Scientist: The target is an ABM domain-containing protein: MTFANVGTLGVKPGHRDEVVAILTRRSTDLDGAGCLSYEVGVSDEHPDTVFVSELWVSAEAHQSSLQLASVQSAIKEAMPLLSGEMGGNRFEVVGSPLRN

The starting antibody Fv, with VH and VL each numbered sequentially, is: VH: QVQLQQSGPRLVRPSQTLSLTCAISGDSISEPLKDWSWIRQSPSRGLEWLGRTNVGLSGKNDYAVSVKSRITVNPDTSRNQFTLQLNSVTPEDTALYYCAREDILGETYDIWGQGTLVTVSS VL: QSALTQPASVSGSPGQSITISCTGTSSFNIKYNPVSWYQQHPDKAPKVLLYETSKRPSGVSSRFSGSKSGNTASLTISGLQAEDQADYHCSSAENMLKLVFGGGTKLTVL

Predicted structure:
Amino acid sequence: MTFANVGTLGVKPGHRDEVVAILTRRSTDLDGAGCLSYEVGVSDEHPDTVFVSELWVSAEAHQSSLQLASVQSAIKEAMPLLSGEMGGNRFEVVGSPLRN
Amino acid sequence: QVQLQQSGPRLVRPSQTLSLTCAISGDSISEPLKDWSWIRQSPSRGLEWLGRTNVGLSGKNDYAVSVKSRITVNPDTSRNQFTLQLNSVTPEDTALYYCAREDILGETYDIWGQGTLVTVSS
Amino acid sequence: QSALTQPASVSGSPGQSITISCTGTSSFNIKYNPVSWYQQHPDKAPKVLLYETSKRPSGVSSRFSGSKSGNTASLTISGLQAEDQADYHCSSAENMLKLVFGGGTKLTVL
């Protein structure tokens, strides 16, 4: 079943753009790992928050992707810039009005 | 080999502070993909997570609600160790105390200290 | 008490297979989160037995296997041996929040 991981990452004040830059690096590894979409967002209403919306072919594909060198490198680089505030949900995708 | 070696007193009087140290060998406390936790075990509560520290996250510690007002977990990067301080203890804090490393990405406590039985009694 | 429910005890005879369950609640759901299992012999620290629901660390016998169906994870021990007598704990988190432990299961080998 298609798996969704939607959440927020708190960043230290003044570091949002840097975290966005790390998370938006082009990666050929994610396509081959079963990632269907990976969106990184911001909102003026939340200046110290980065929003992430991910779709994967399965929960197992998402978990396995955490072992990719490119993913671990991005996480290690981003971690010092995060505030520790995190939130979100994981869920099963049951349909879409835009896809068959 | 990664090892966690615990030390500290095994008897503490009520109302005093329980203080334990966990020394890390074979790994660095500054590794950003690891959390360093204190966990205790008693017959009535089973395994109970108390708190953690991650040096890579701005020194932001996280503590269990049940002990949040009394607990401090402090990293010491120069000595590669971390400590537990639990204030105002009562006999209900009598337990076997463990330090443990959490692999954040695997969401597992993969390395444990040897355990320290702490008795709170007058 | 715990957000993860395990049976307090299970028992089996040598050579049998037994299963220990670990079930979340409606407010602490493990369906989409990895589950870990720990074996704890008397007077010893817990030792990771399984991680990521079903993966075995190096040195853990293939007699130990893990699975998950919906909000329930299962540890299965096949070919039960006397040395399997121990306490077994599960752990999981929801959405990378803090890990919690199940209440623990005492396995007796008769």

Colleague: Every structure and binding outcome here is a computed prediction, with no assay behind it.

Scientist: Tell me whether VL Y32K affects binding.

Colleague: It seems to: predicted binding weakens sharply, so the starting design stays. The tyrosine lies against target F3, R90, F91 and E92 and hydrogen-bonds to E92. The mutant has no reliable pose, perhaps because lysine replaces a broad ring with a positive charge beside R90.

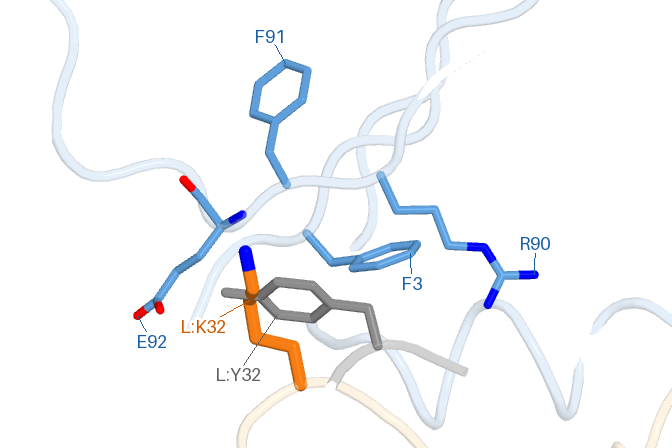
VL Y32K, with the old side chain gray, the new one orange, and target F3, R90, F91 and E92 blue. Here and below, any dashes link polar atoms that lie close in one sampled model; the text counts only contacts that most of the models share.

Scientist: Is VH N54H with VL Y32F worth pursuing?

Colleague: Yes, it is predicted to bind better and becomes the current lead. VH H54 rests on target M79, which asparagine only grazes. VL F32 keeps the ring contacts, loses the hydrogen bond to E92 and gains a backbone one to R90. VH E31 loses its salt bridge to target K76. Either substitution could supply the gain.

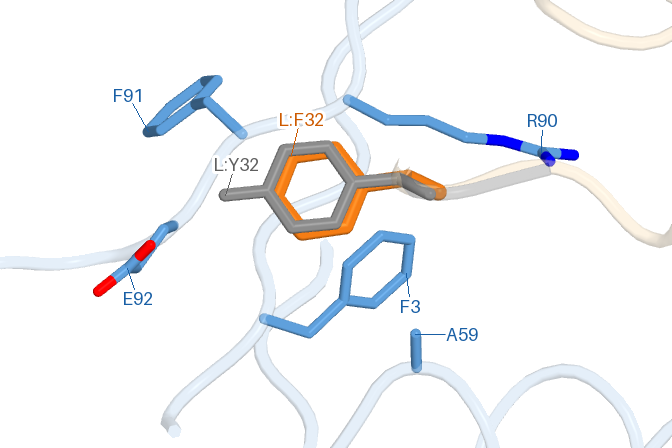
VL Y32F beside target F3, R90, F91 and E92.

Scientist: Explain briefly how VL K31Q changes binding.

Colleague: It leaves predicted binding about as is and isn't kept. The salt bridge to target E92 goes, while VH E31 regains its bridge to K76, possibly compensating.

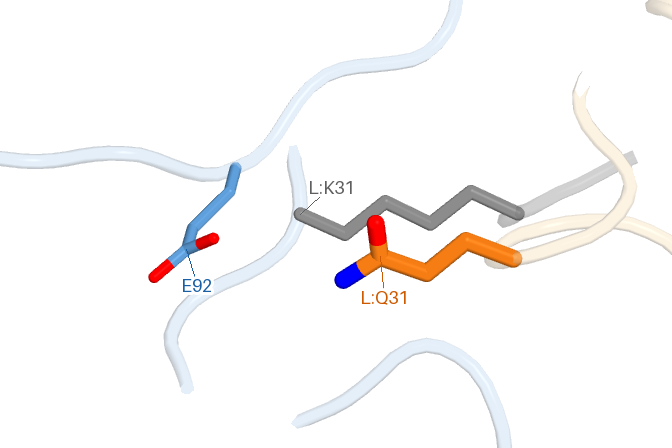
VL K31Q beside target E92.

Scientist: Would VH G106T with VL M96T tighten or loosen the grip?

Colleague: Neither, by prediction, so the current lead stands. VH 106 makes no lasting contact either way, and the shorter VL T96 only brushes target R90, where methionine packs. VL E52 gains a hydrogen bond to Q63, while VH L105 leaves I75.

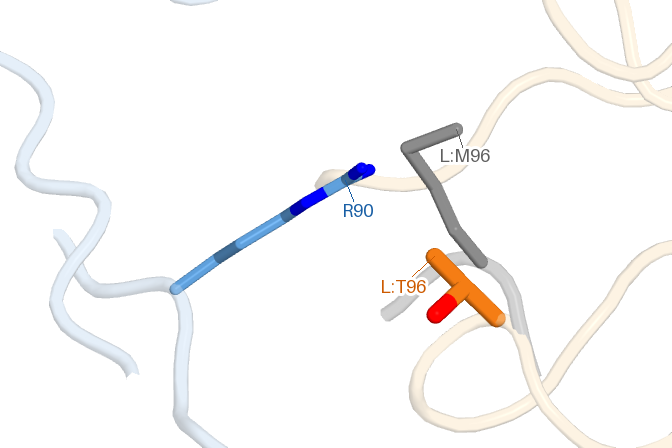
VL M96T beside target R90.

Scientist: Is VH E107R worse at binding than the current lead?

Colleague: No, it is predicted to be better, and it takes over. The glutamate only skims target R90, and arginine has no steady partner, so direct contacts don't explain it. The benefit may be indirect: VL K55 gains a hydrogen bond to target S64, and VL M96 meets M86.

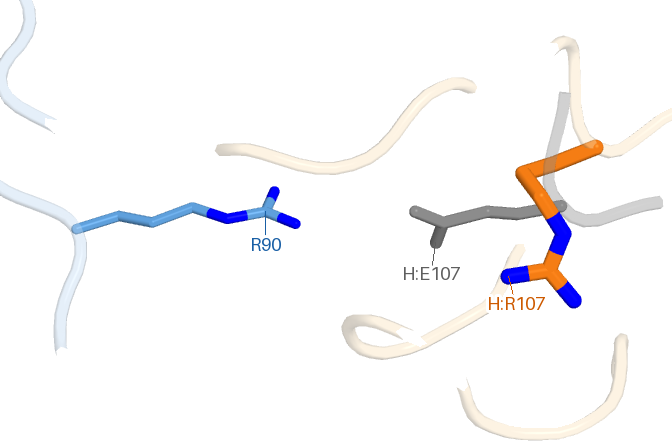
VH E107R with target R90.

Scientist: Do VH L105M and VL N33K together affect binding?

Colleague: They seem to: predicted binding falls steeply, and both are dropped. VH L105 nestles against target L66, Q72 and I75, and VL N33 hydrogen-bonds to R90. The mutant can't be placed with confidence. Methionine may fit that helical patch poorly, or lysine may repel R90.

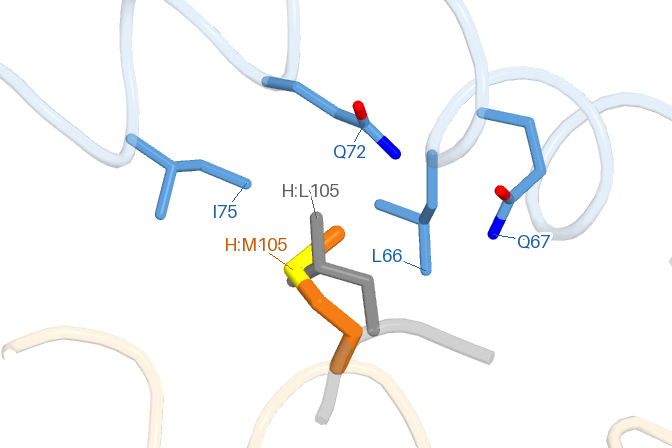
VH L105M beside target L66, Q67, Q72 and I75.

Scientist: Is the VH G56Q, VL N29V mutant worth pursuing?

Colleague: Yes, modelled binding improves, making it the current lead. VH Q56 reaches target M79, whereas glycine has no stable contact; VL 29 has none before or after. The pose shifts, bringing VH L57 onto L82 and G84. VL L97 replaces VL M96 against M86, and VL K55 loses its bond to S64. Covering more nonpolar surface may help, though neither substitution is tested alone.

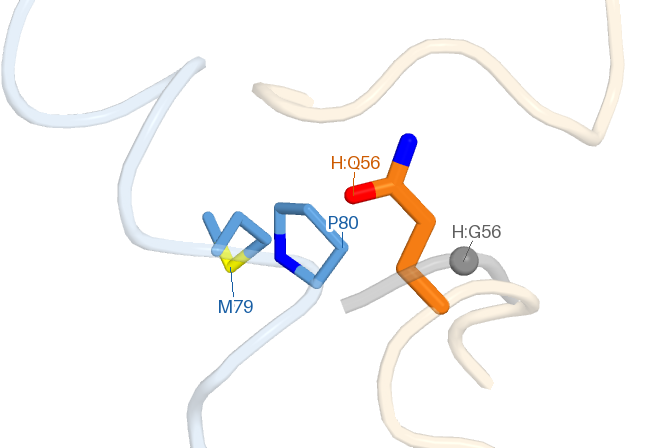
VH G56Q near target M79 and P80, with the old binder laid onto the new pose.

Scientist: How does VH L33S with VL F32L change binding?

Colleague: It erodes predicted binding, so neither stays. VH L33 leans on target Q72 and K76, while serine scarcely reaches Q72. VL L32 holds F3, R90 and F91 but loses E92. Both replacements are smaller and probably leave the interface less filled.

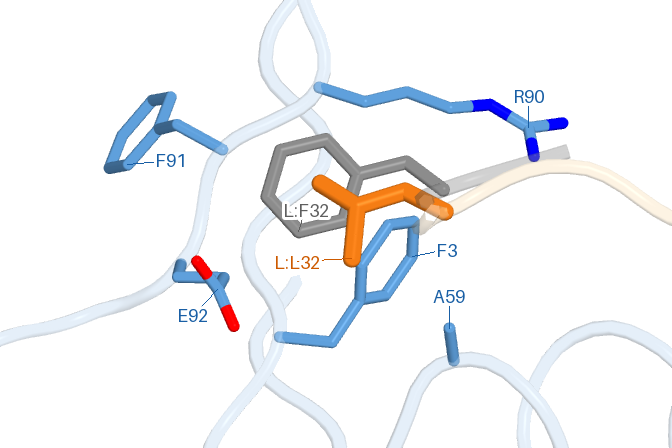
VL F32L beside target F3, R90, F91 and E92.

Scientist: Would VH S58G with VL F28Y tighten or loosen the grip?

Colleague: Likely neither: computed binding is similar, and the current lead stays. Serine has no steady contact, and glycine merely grazes target K12 and L82. VL 28 gives up its packing against R90, while VH P32 picks up M79.

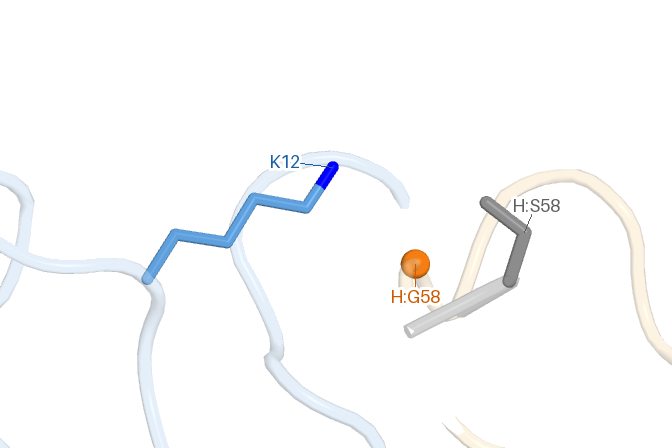
VH S58G near target K12, with the old binder laid onto the new pose.

Scientist: Is VH H54I with VL F32V worse than the current lead?

Colleague: Yes, it is predicted to bind worse and is set aside. Isoleucine hardly reaches target M79, where histidine packs. Valine retains F3 and R90 but loses F91 and E92. Branched side chains seem to cover these surfaces less well than rings.

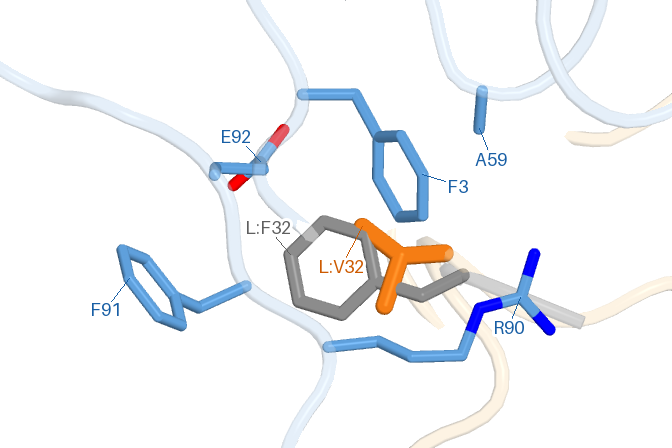
VL F32V beside target F3, R90, F91 and E92.

Scientist: Tell me whether VH L105G with VL F28E affects binding.

Colleague: It appears to: predicted binding is far weaker, and the pair is discarded. Glycine keeps the backbone hydrogen bond to target Q63 but has no side chain for L66, Q72 and I75. VL 28 and VL F32 both stop packing against R90. Two patches suffer together, so the blame can't be divided.

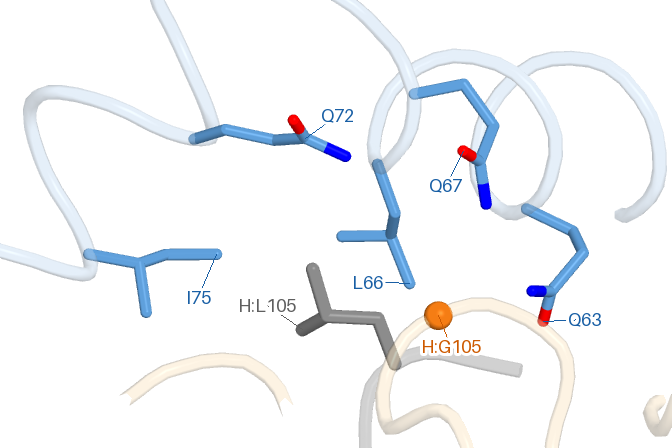
VH L105G beside target Q63, L66, Q72 and I75.

Scientist: Is VH L33V with VL F28S worth pursuing?

Colleague: No, it is expected to bind worse. The shorter valine keeps target K76 but loses Q72, and serine gives up R90. Since the mutant carrying VL F28Y loses that R90 contact without evident cost, I suspect VH L33V, though it isn't isolated.

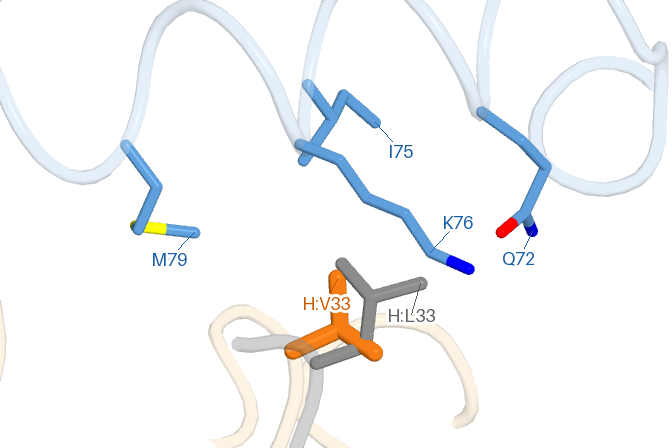
VH L33V beside target Q72, I75, K76 and M79.

Scientist: What does VH D103Q do to binding?

Colleague: It weakens predicted binding, so aspartate stays. Neither residue steadily touches the target, and VH P32 and VH K60 even gain contacts with M79 and G84. The contacts don't account for the loss; aspartate might help shape CDR-H3.

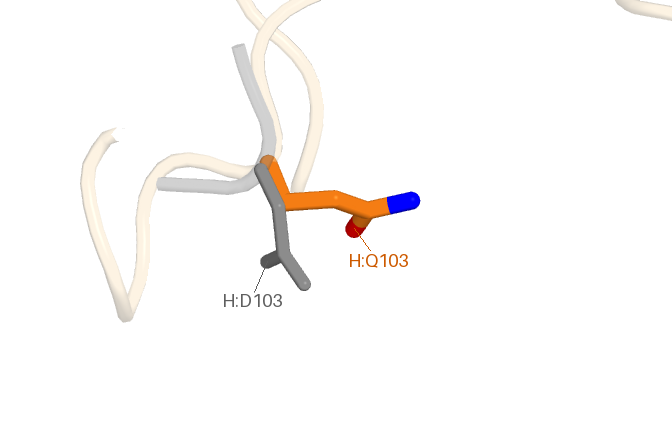
VH D103Q, with no target residue close enough to draw.

Scientist: Would VH Q56K with VL F32Y tighten or loosen the grip?

Colleague: Loosen it, by prediction, so neither is kept. Lysine leaves target M79 and only brushes P80 and K12, whose like charge may repel it. Tyrosine keeps the ring contacts and restores the hydrogen bond to E92, so the lost packing points tentatively to VH Q56K.

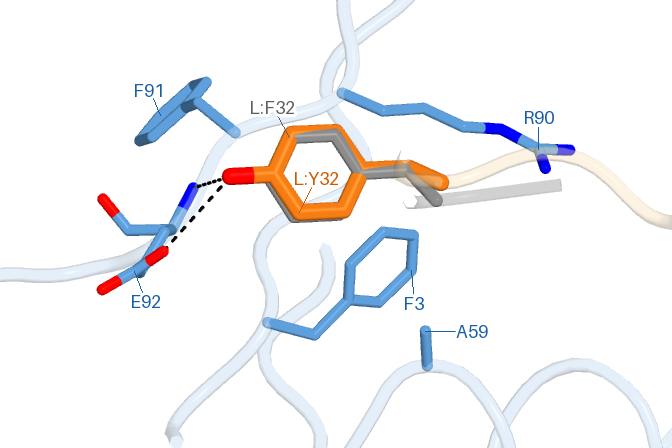
VL F32Y beside target F3, R90, F91 and E92.

Scientist: Is VH P32A with VL P34S worse than the current lead?

Colleague: Yes, far worse in predicted binding, and it is dropped. VH P32 sits against target K76 and VL P34 against Q63; without them, no dependable pose emerges. Proline restricts the backbone, so these substitutions may also loosen the loops.

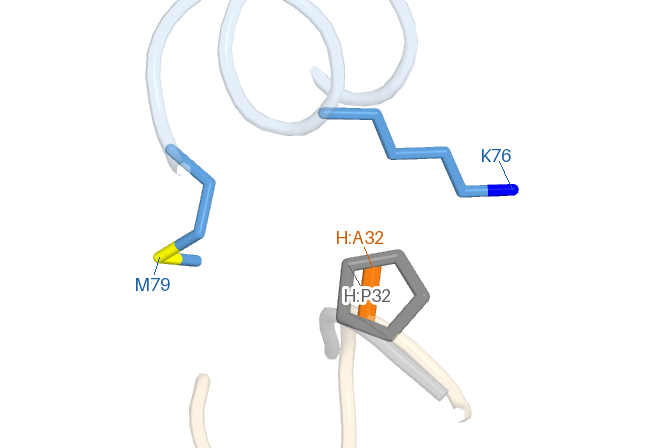
VH P32A near target K76 and M79, with the mutant laid onto the earlier design's pose.

Scientist: Does VH H54L with VL F32R affect binding?

Colleague: It seems to: modelled binding drops greatly. The original rings cover target M79 and the patch around F3 and R90, and the mutant finds no convincing pose. Arginine beside R90 may be repelled, echoing VL Y32K, though VH H54L could contribute.

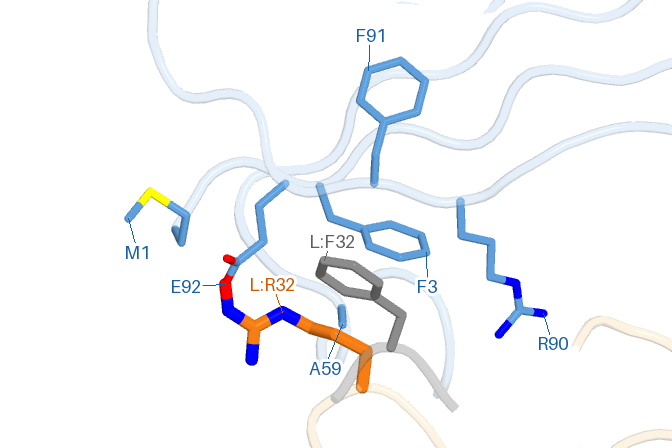
VL F32R beside target F3, R90, F91 and E92.

Scientist: Which design comes out best overall?

Colleague: The current lead, carrying VH N54H, G56Q and E107R with VL N29V and Y32F. It is predicted to bind far better than the start, with moderate confidence in its interface. Its sequence is: VH: QVQLQQSGPRLVRPSQTLSLTCAISGDSISEPLKDWSWIRQSPSRGLEWLGRTHVQLSGKNDYAVSVKSRITVNPDTSRNQFTLQLNSVTPEDTALYYCAREDILGRTYDIWGQGTLVTVSS VL: QSALTQPASVSGSPGQSITISCTGTSSFVIKFNPVSWYQQHPDKAPKVLLYETSKRPSGVSSRFSGSKSGNTASLTISGLQAEDQADYHCSSAENMLKLVFGGGTKLTVL

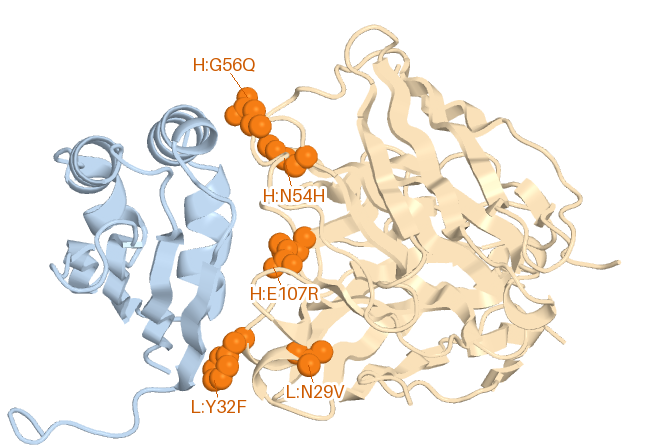
The final complex, with the target pale blue, the binder pale orange, and side chains that differ from the start as orange spheres.

Scientist: What does this target want from a binder?

Colleague: The predictions favor an aromatic ring at VL 32, phenylalanine in the best design, across target F3 and R90 to E92, with VL N33 hydrogen-bonding to R90. On the helical surface, they favor leucine at VH 105 against L66, Q72 and I75, and at VH 33 against Q72 and K76, with VH H54, Q56 and L57 gathered around target M79. They also favor keeping VH P32 and VL P34, plus VH D103 and VH R107, although those last two lack steady contacts.

They argue against positive charge at VL 32, and possibly at VL 33 and VH 56, and against shrinking the main packing side chains. Close packing seems to matter more than the VL K31 salt bridge, though most of these preferences are inferred from paired substitutions.